Scientist: The starting design is a 75-residue minibinder: SRRRFSRKTLKATIEFMKDFKEESKGLDPNDPDVVEFQRIADALEAAKNANQWGGLDAKLDRAAELFWDVLLKRS

Its target is the GGDEF domain of a membrane protein–ribosomal bL9 fusion from Aster yellows witches'-broom phytoplasma: KTLAIAMIAFDNLAESLIRYDLSEQSQIQGEYLSALSDYIEPYESYLKQLIDDRFLLLLNRQNLDKMLENKFSILDTIRNISHKYQLKVTLSMGIACWNLSYEKLATYSQNAIELAQKRGGDQVVVNIE

Here is the predicted structure of the unmutated complex.
């Protein structure tokens, strides 16, 4: 299979927004979500929002290679939004790809994002092989 | 635009759902999530084969939700 699964999470987003009213929370969350959506759009890949500011991304090997080439620039974009609001929100990704069952792709991408977050977030962990 | 996904994205994702449908045959056949997933995967494949690309976003989102829920039940 040439399919990859990426788990994506905004680190510390819900915690960081506690001090804002609900309207401001929604506006700020919308800006983060829009930035992610805009980044994914040219890859023509399926992105689905899950719970707790997590996302499922289904992408092929070619698009993963392009993301590697641009060094996952979405992380810089998210850092810039966070600087604007003086927040400590970052983006983490855990990616699994290559000749795995779909159960293992899901499990390994989950393990990869947990590792990225355990290491302090603001990073991508890719499990190729 | 009303369609979130290009035909290329739809084709690739529908093929993913077809492949997971084959893997899901090892799951509990009485689980309503498994049954619904397999039915939706079949409908998506039929639409692809009939070259009918309109209105698939909701079915694809539901299939992905079930795919994720079914995998979590196994893990």
């Amino acid at each position: 299979k040439t399919l990859a699964i990426a788990m994506i999470a905004f680190d510390n987003l819900a915690e960081s927004l506690i001090r804002y009213d609900l309207s401001e929370q929604s506006q700020i969350q919308g800006e983060y979500l829009s930035a992610l959506s805009d980044y994914i759009e040219p890859y023509e890949s399926y992105l689905k929002q899950l719970i707790d500011d997590r996302f499922l991304l289904l992408l092929n090997r070619q698009n993963l290679d392009k993301m590697l080439e641009n060094k996952f620039s979405i992380l810089d974009t998210i850092r810039n939004i966070s600087h604007k609001y003086q927040l400590k929100v970052t983006l983490s990704m855990g990616i699994a790809c290559w000749n795995l069952s779909y159960e293992k792709l899901a499990t390994y991408s989950q393990n990869a994002i947990e590792l990225a977050q355990k290491r302090g977030g603001d990073q991508v962990v890719v499990n190729i092989e | 635009s009303r369609r979130r996904f290009s035909r290329k994205t739809l084709k690739a994702t529908i093929e993913f759902m077809k492949d997971f449908k084959e893997e899901s045959k090892g799951l509990d056949p009485n689980d309503p999530d498994v049954v619904e997933f397999q039915r939706i995967a079949d409908a998506l494949e039929a639409a692809k084969n009939a070259n009918q690309w309109g209105g698939l976003d909701a079915k694809l989102d539901r299939a992905a939700e079930l795919f994720w829920d079914v995998l979590l039940k196994r893990s």

How does the binder sit?

Colleague: It rests on helices 1 and 3. Binder F5, T13, L60, D61 and A64 surround target Y46, while binder F16, F67 and W68 cover hydrophobic strand residues. Binder D19, F20 and E23 meet target Y102. All structures and binding effects here come from a structure prediction model, not from laboratory measurement.

Scientist: What does F5→Y + L60→M do, in the binder's opening loop and helix 3?

Colleague: Computed binding holds about level, so the start remains the baseline. Both new side chains lie against target Y46, as the old ones do. Binder K8 gains a salt bridge to target E44, while binder T9 loses its contacts there.

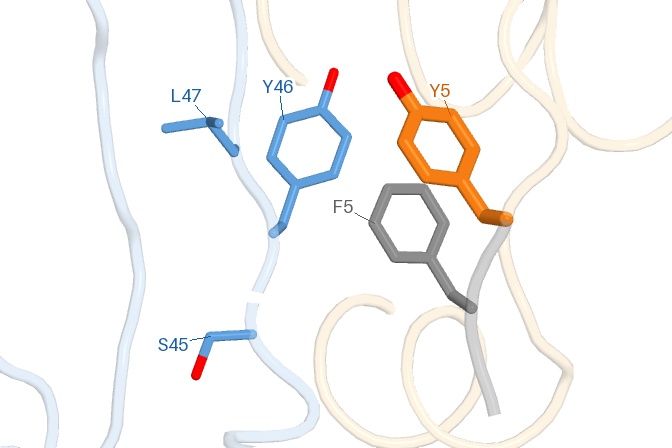
F5→Y beside target S45, Y46 and L47, with the old side chain gray, the new one orange and target residues blue. Here and below, any dashes link polar atoms that lie close in one sampled model; the text follows the consensus of the predictions, so the two can differ.

Scientist: And F16→M + W68→S, one on each contacting helix?

Colleague: Computed binding goes down sharply. Tryptophan covers target M7, L50 and A106, whereas serine only grazes K48 and L56. Methionine keeps target L58 but trades L3 for S45 and L59, and the binder shifts. Removing two aromatic side chains probably leaves hydrophobic surface poorly covered.

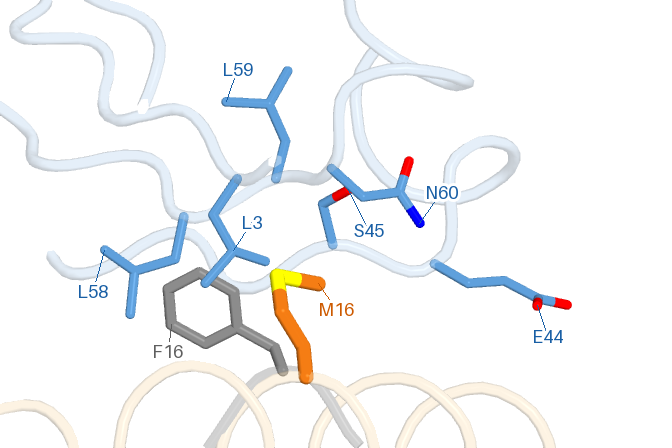
F16→M near target L3, E44, S45 and L58–N60, with the old binder overlaid on the new pose.

Scientist: What about L60→M + R74→L, both in helix 3?

Colleague: That is predicted to be very helpful, and it becomes the baseline. Binder M60 still touches target Y46. Position 74 gives up its salt bridge with target E103, and the leucine rests against both Y102 and E103. Nonpolar contact may suit this loop better than a charge pair, though neither mutation is seen alone.

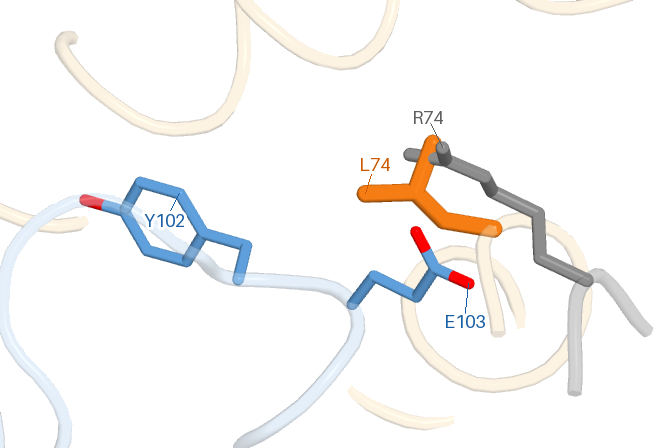
R74→L beside target Y102 and E103, with the old binder overlaid on the new pose.

Scientist: From there, R3→M in the loop + D61→Q in helix 3?

Colleague: Computed binding goes down. Methionine adds target L33 and L47 to the arginine's contact with S37. Glutamine hydrogen-bonds to target Y46 and K48 but, being neutral, loses the aspartate's salt bridge to K48. That loss may outweigh the additions.

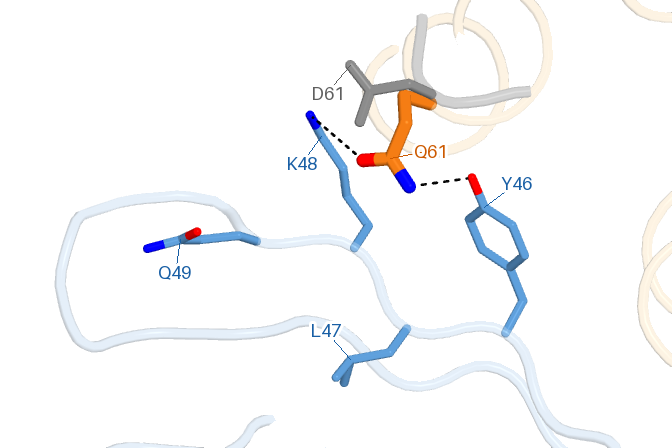
D61→Q beside target Y46, L47, K48 and Q49.

Scientist: How does A64→F + W68→M fare in helix 3?

Colleague: The pair is predicted to be harmful. Phenylalanine keeps the alanine's contact with target Y46 but loses K48. Position 68 leaves target M7, L50, A106 and Q110 for Y46, K48 and L58, retaining L56. The binder moves, perhaps because bulk is added in a tight spot and removed from a roomy one.

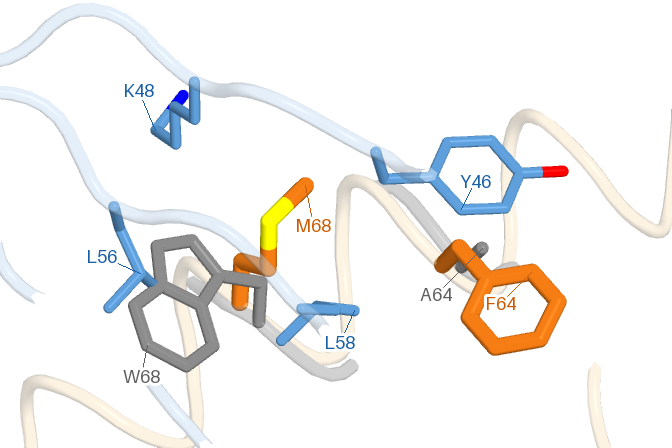
A64→F + W68→M near target Y46, K48, L56 and L58, with the old binder overlaid on the new pose.

Scientist: And F5→Y + T9→A, where the loop leads into helix 1?

Colleague: Computed binding falls. Tyrosine stays on target Y46 and hydrogen-bonds to the backbone of L47. Alanine loses the threonine's hydrogen bond to the target E44 backbone and its contacts with S45 and Y46, which may be the cost.

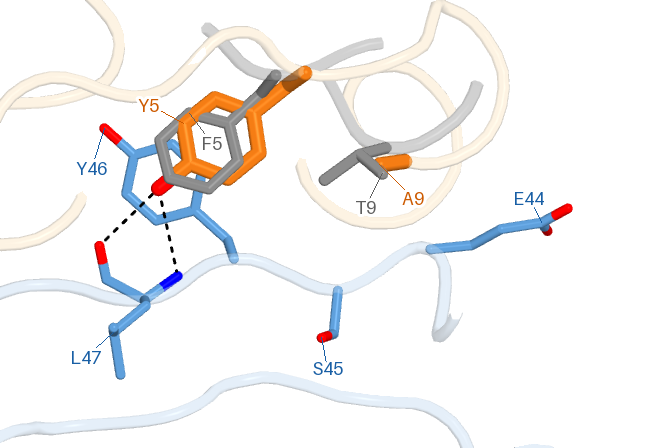
F5→Y + T9→A beside target E44, S45, Y46 and L47.

Scientist: What happens with T9→N + F20→V in helix 1?

Colleague: The prediction is that they are very harmful. Asparagine bonds to the target backbone at Y43 and S45 instead of E44, and loses Y46. Valine still touches target Y102, but binder E23 no longer rests against it. These modest changes don't fully explain so large a drop.

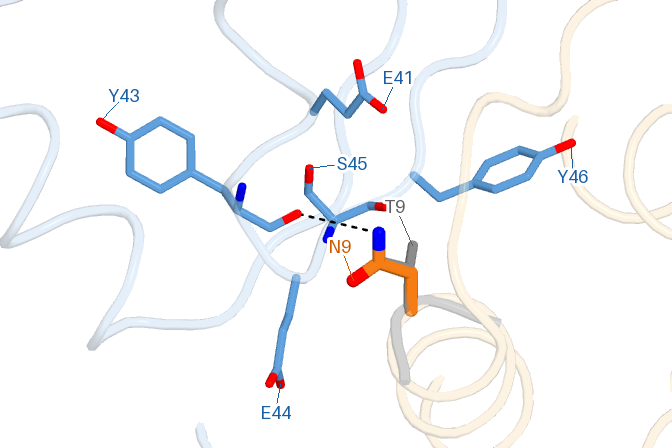
T9→N near target E41 and Y43–Y46.

Scientist: What about L71→V + L74→M, at the end of helix 3?

Colleague: Computed binding goes down. Valine keeps target Y102 and A106 and adds E103, while methionine holds E103 but lets go of Y102. Thinner cover on that tyrosine could be responsible, though contacts also change elsewhere.

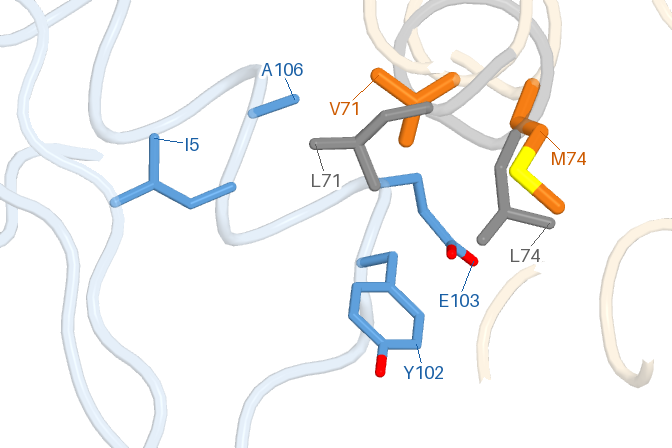
L71→V + L74→M near target I5, Y102, E103 and A106.

Scientist: Suppose the variant is R3→L + F20→Y?

Colleague: It is predicted to be harmful. Position 3 moves from target S37 to L33, L47 and K48. The new tyrosine finds no stable partner, whereas phenylalanine touches target Y102. The binder also repositions, and its F5 comes off target Y46 and L47. Either mutation could drive that movement.

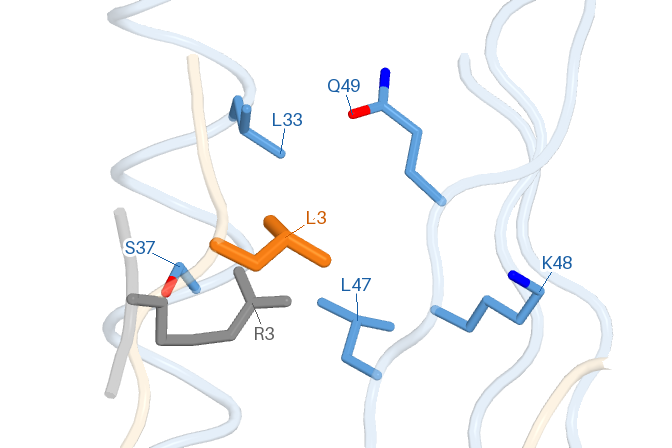
R3→L near target L33, S37, L47, K48 and Q49.

Scientist: And G26→K alone, in helix 1?

Colleague: Computed binding goes up slightly, making this the baseline. Glycine has no lasting target contact, while lysine reaches target E103 and forms a salt bridge. A charge pair at the exposed edge of an interface plausibly brings a small gain.

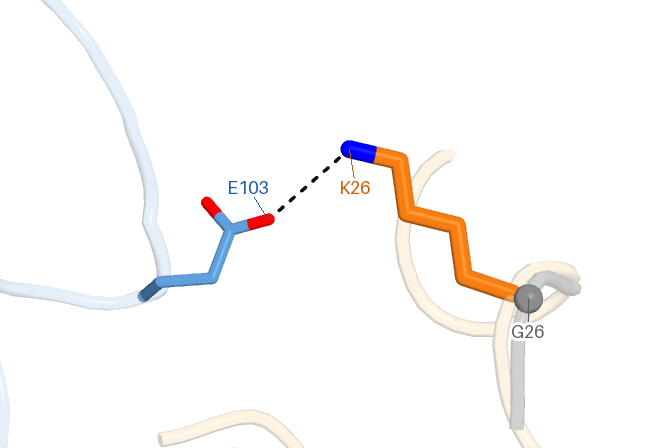
G26→K beside target E103.

Scientist: What does R3→P do in the loop?

Colleague: It is predicted to be harmless, with no real gain, so the baseline stays. The arginine has no persistent target contact in this baseline, and neither does proline, so there seems little to lose.

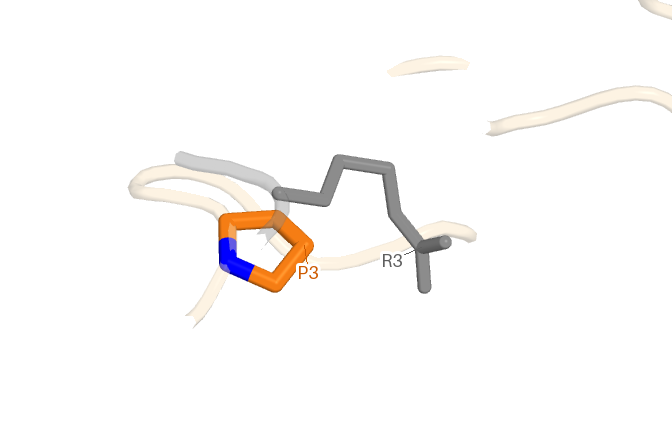
R3→P, with no target residue close enough to be drawn.

Scientist: How about T9→A + A12→S in helix 1?

Colleague: Computed binding is essentially unchanged, and neither mutation is kept. Position 9 loses target Y46 but retains E44 and S45. Position 12, previously free, just brushes target E44. Binder K8 loses its salt bridge to that glutamate, while binder R4 gains bridges to target D38 and E41, possibly compensating.

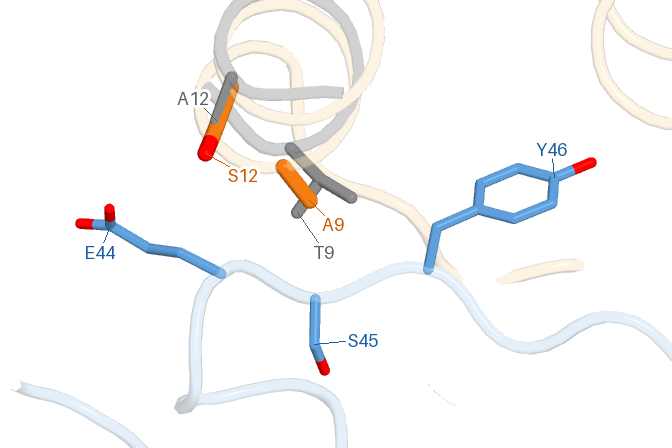
T9→A + A12→S beside target E44, S45 and Y46.

Scientist: And D19→Y in helix 1 + W68→L in helix 3?

Colleague: Computed binding drops steeply. In the baseline, the aspartate pairs with target K1 and hydrogen-bonds to Y102, while the tryptophan spans target M7, L50, L56, A106 and Q110. The variant cannot be placed reliably, so its contacts are unknown. Leucine may be too small for that patch, but the lost charge could matter too.

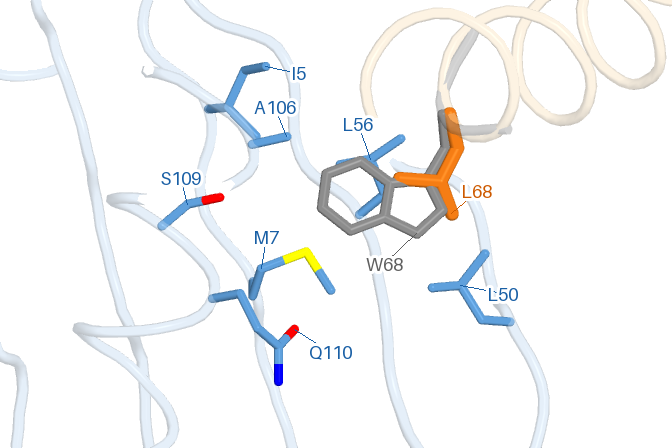
W68→L near target I5, M7, L50, L56, A106, S109 and Q110.

Scientist: What comes of R3→P + F20→L?

Colleague: They are predicted to be slightly helpful, and both join the baseline. Proline lightly touches target S37 and L47, and leucine takes the phenylalanine's place on Y102. Binder L71 moves to target I5 as binder L72 takes over A106. Proline alone makes no difference, which suggests that the leucine, or the combination, improves the fit.

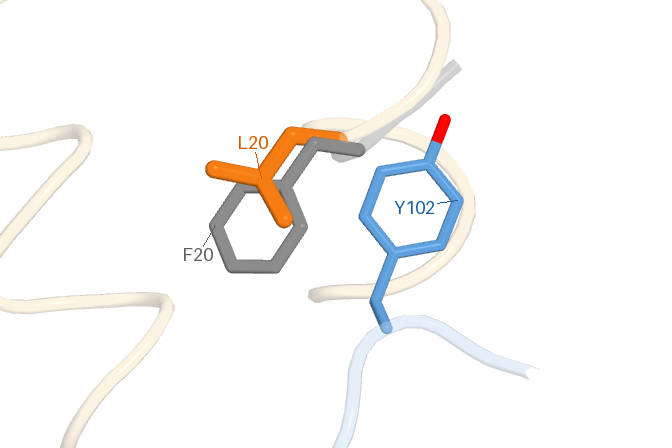
F20→L beside target Y102.

Scientist: Then P3→D in the loop + L72→F in helix 3?

Colleague: Computed binding goes down a little. Aspartate loses the proline's faint contacts. Phenylalanine keeps target A106 and adds Q110, but binder W68 loses target L50 and Q110. The larger ring may compete with the tryptophan for space.

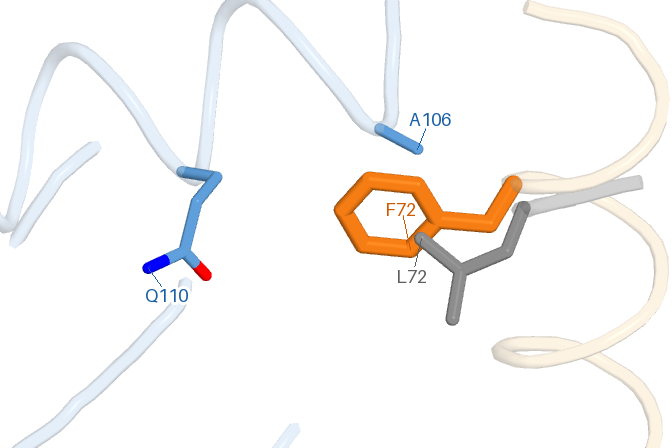
L72→F beside target A106 and Q110.

Scientist: And T9→A + M60→L?

Colleague: This variant is predicted to be harmful. Leucine touches target Y46 as methionine does, while alanine keeps only E44, losing S45 and Y46. Alanine here is tolerated alongside A12→S, so its effect may depend on context, or the methionine may matter.

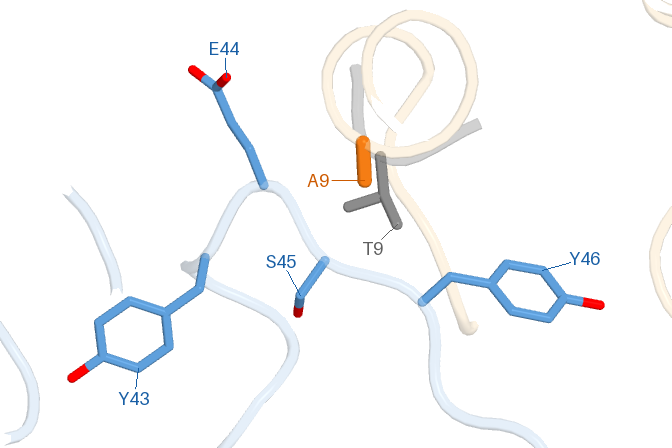
T9→A beside target Y43, E44, S45 and Y46.

Scientist: Which design ranks highest overall?

Colleague: The one carrying R3→P + F20→L + G26→K + L60→M + R74→L. Its computed binding is far above the start's, and its interface is predicted confidently: SRPRFSRKTLKATIEFMKDLKEESKKLDPNDPDVVEFQRIADALEAAKNANQWGGLDAKMDRAAELFWDVLLKLS

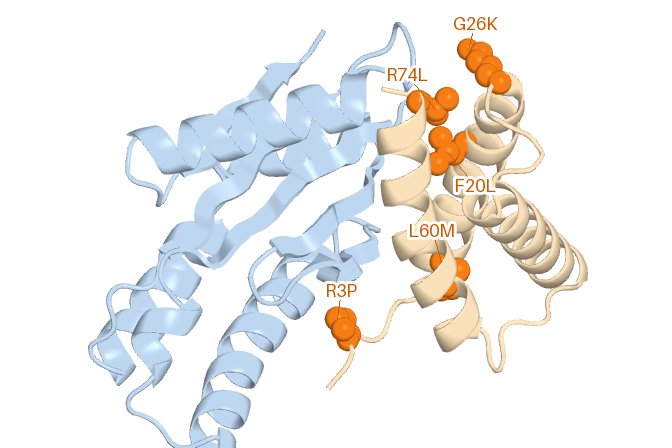
The whole final complex, with the target pale blue, the binder pale orange and side chains that differ from the start as orange spheres.

Scientist: So what does this target want from a binder?

Colleague: The predictions favor mostly nonpolar cover over three areas. Target Y46 is enclosed by binder F5, T9, L10, T13, M60 and a small A64. The target's hydrophobic strands take large aromatics at binder 16, 67 and 68, with W68 reaching across to the neighboring helix. Around target Y102 and A106, leucines are favored at binder 20, 71, 72 and 74.

Complementary charges suit the edges, with binder D61 against target K48 and binder K8 against target E44. Lysine at binder 26 gives a small predicted gain, although neither it nor L74 shows a steady contact in the final model. Binder position 3 contributes little directly.

The predictions argue against shrinking binder W68, adding bulk beside it at 64 or 72, putting valine or tyrosine at 20, or replacing the aspartates at 19 and 61. Those warnings all come from paired mutations, so each position's share remains uncertain.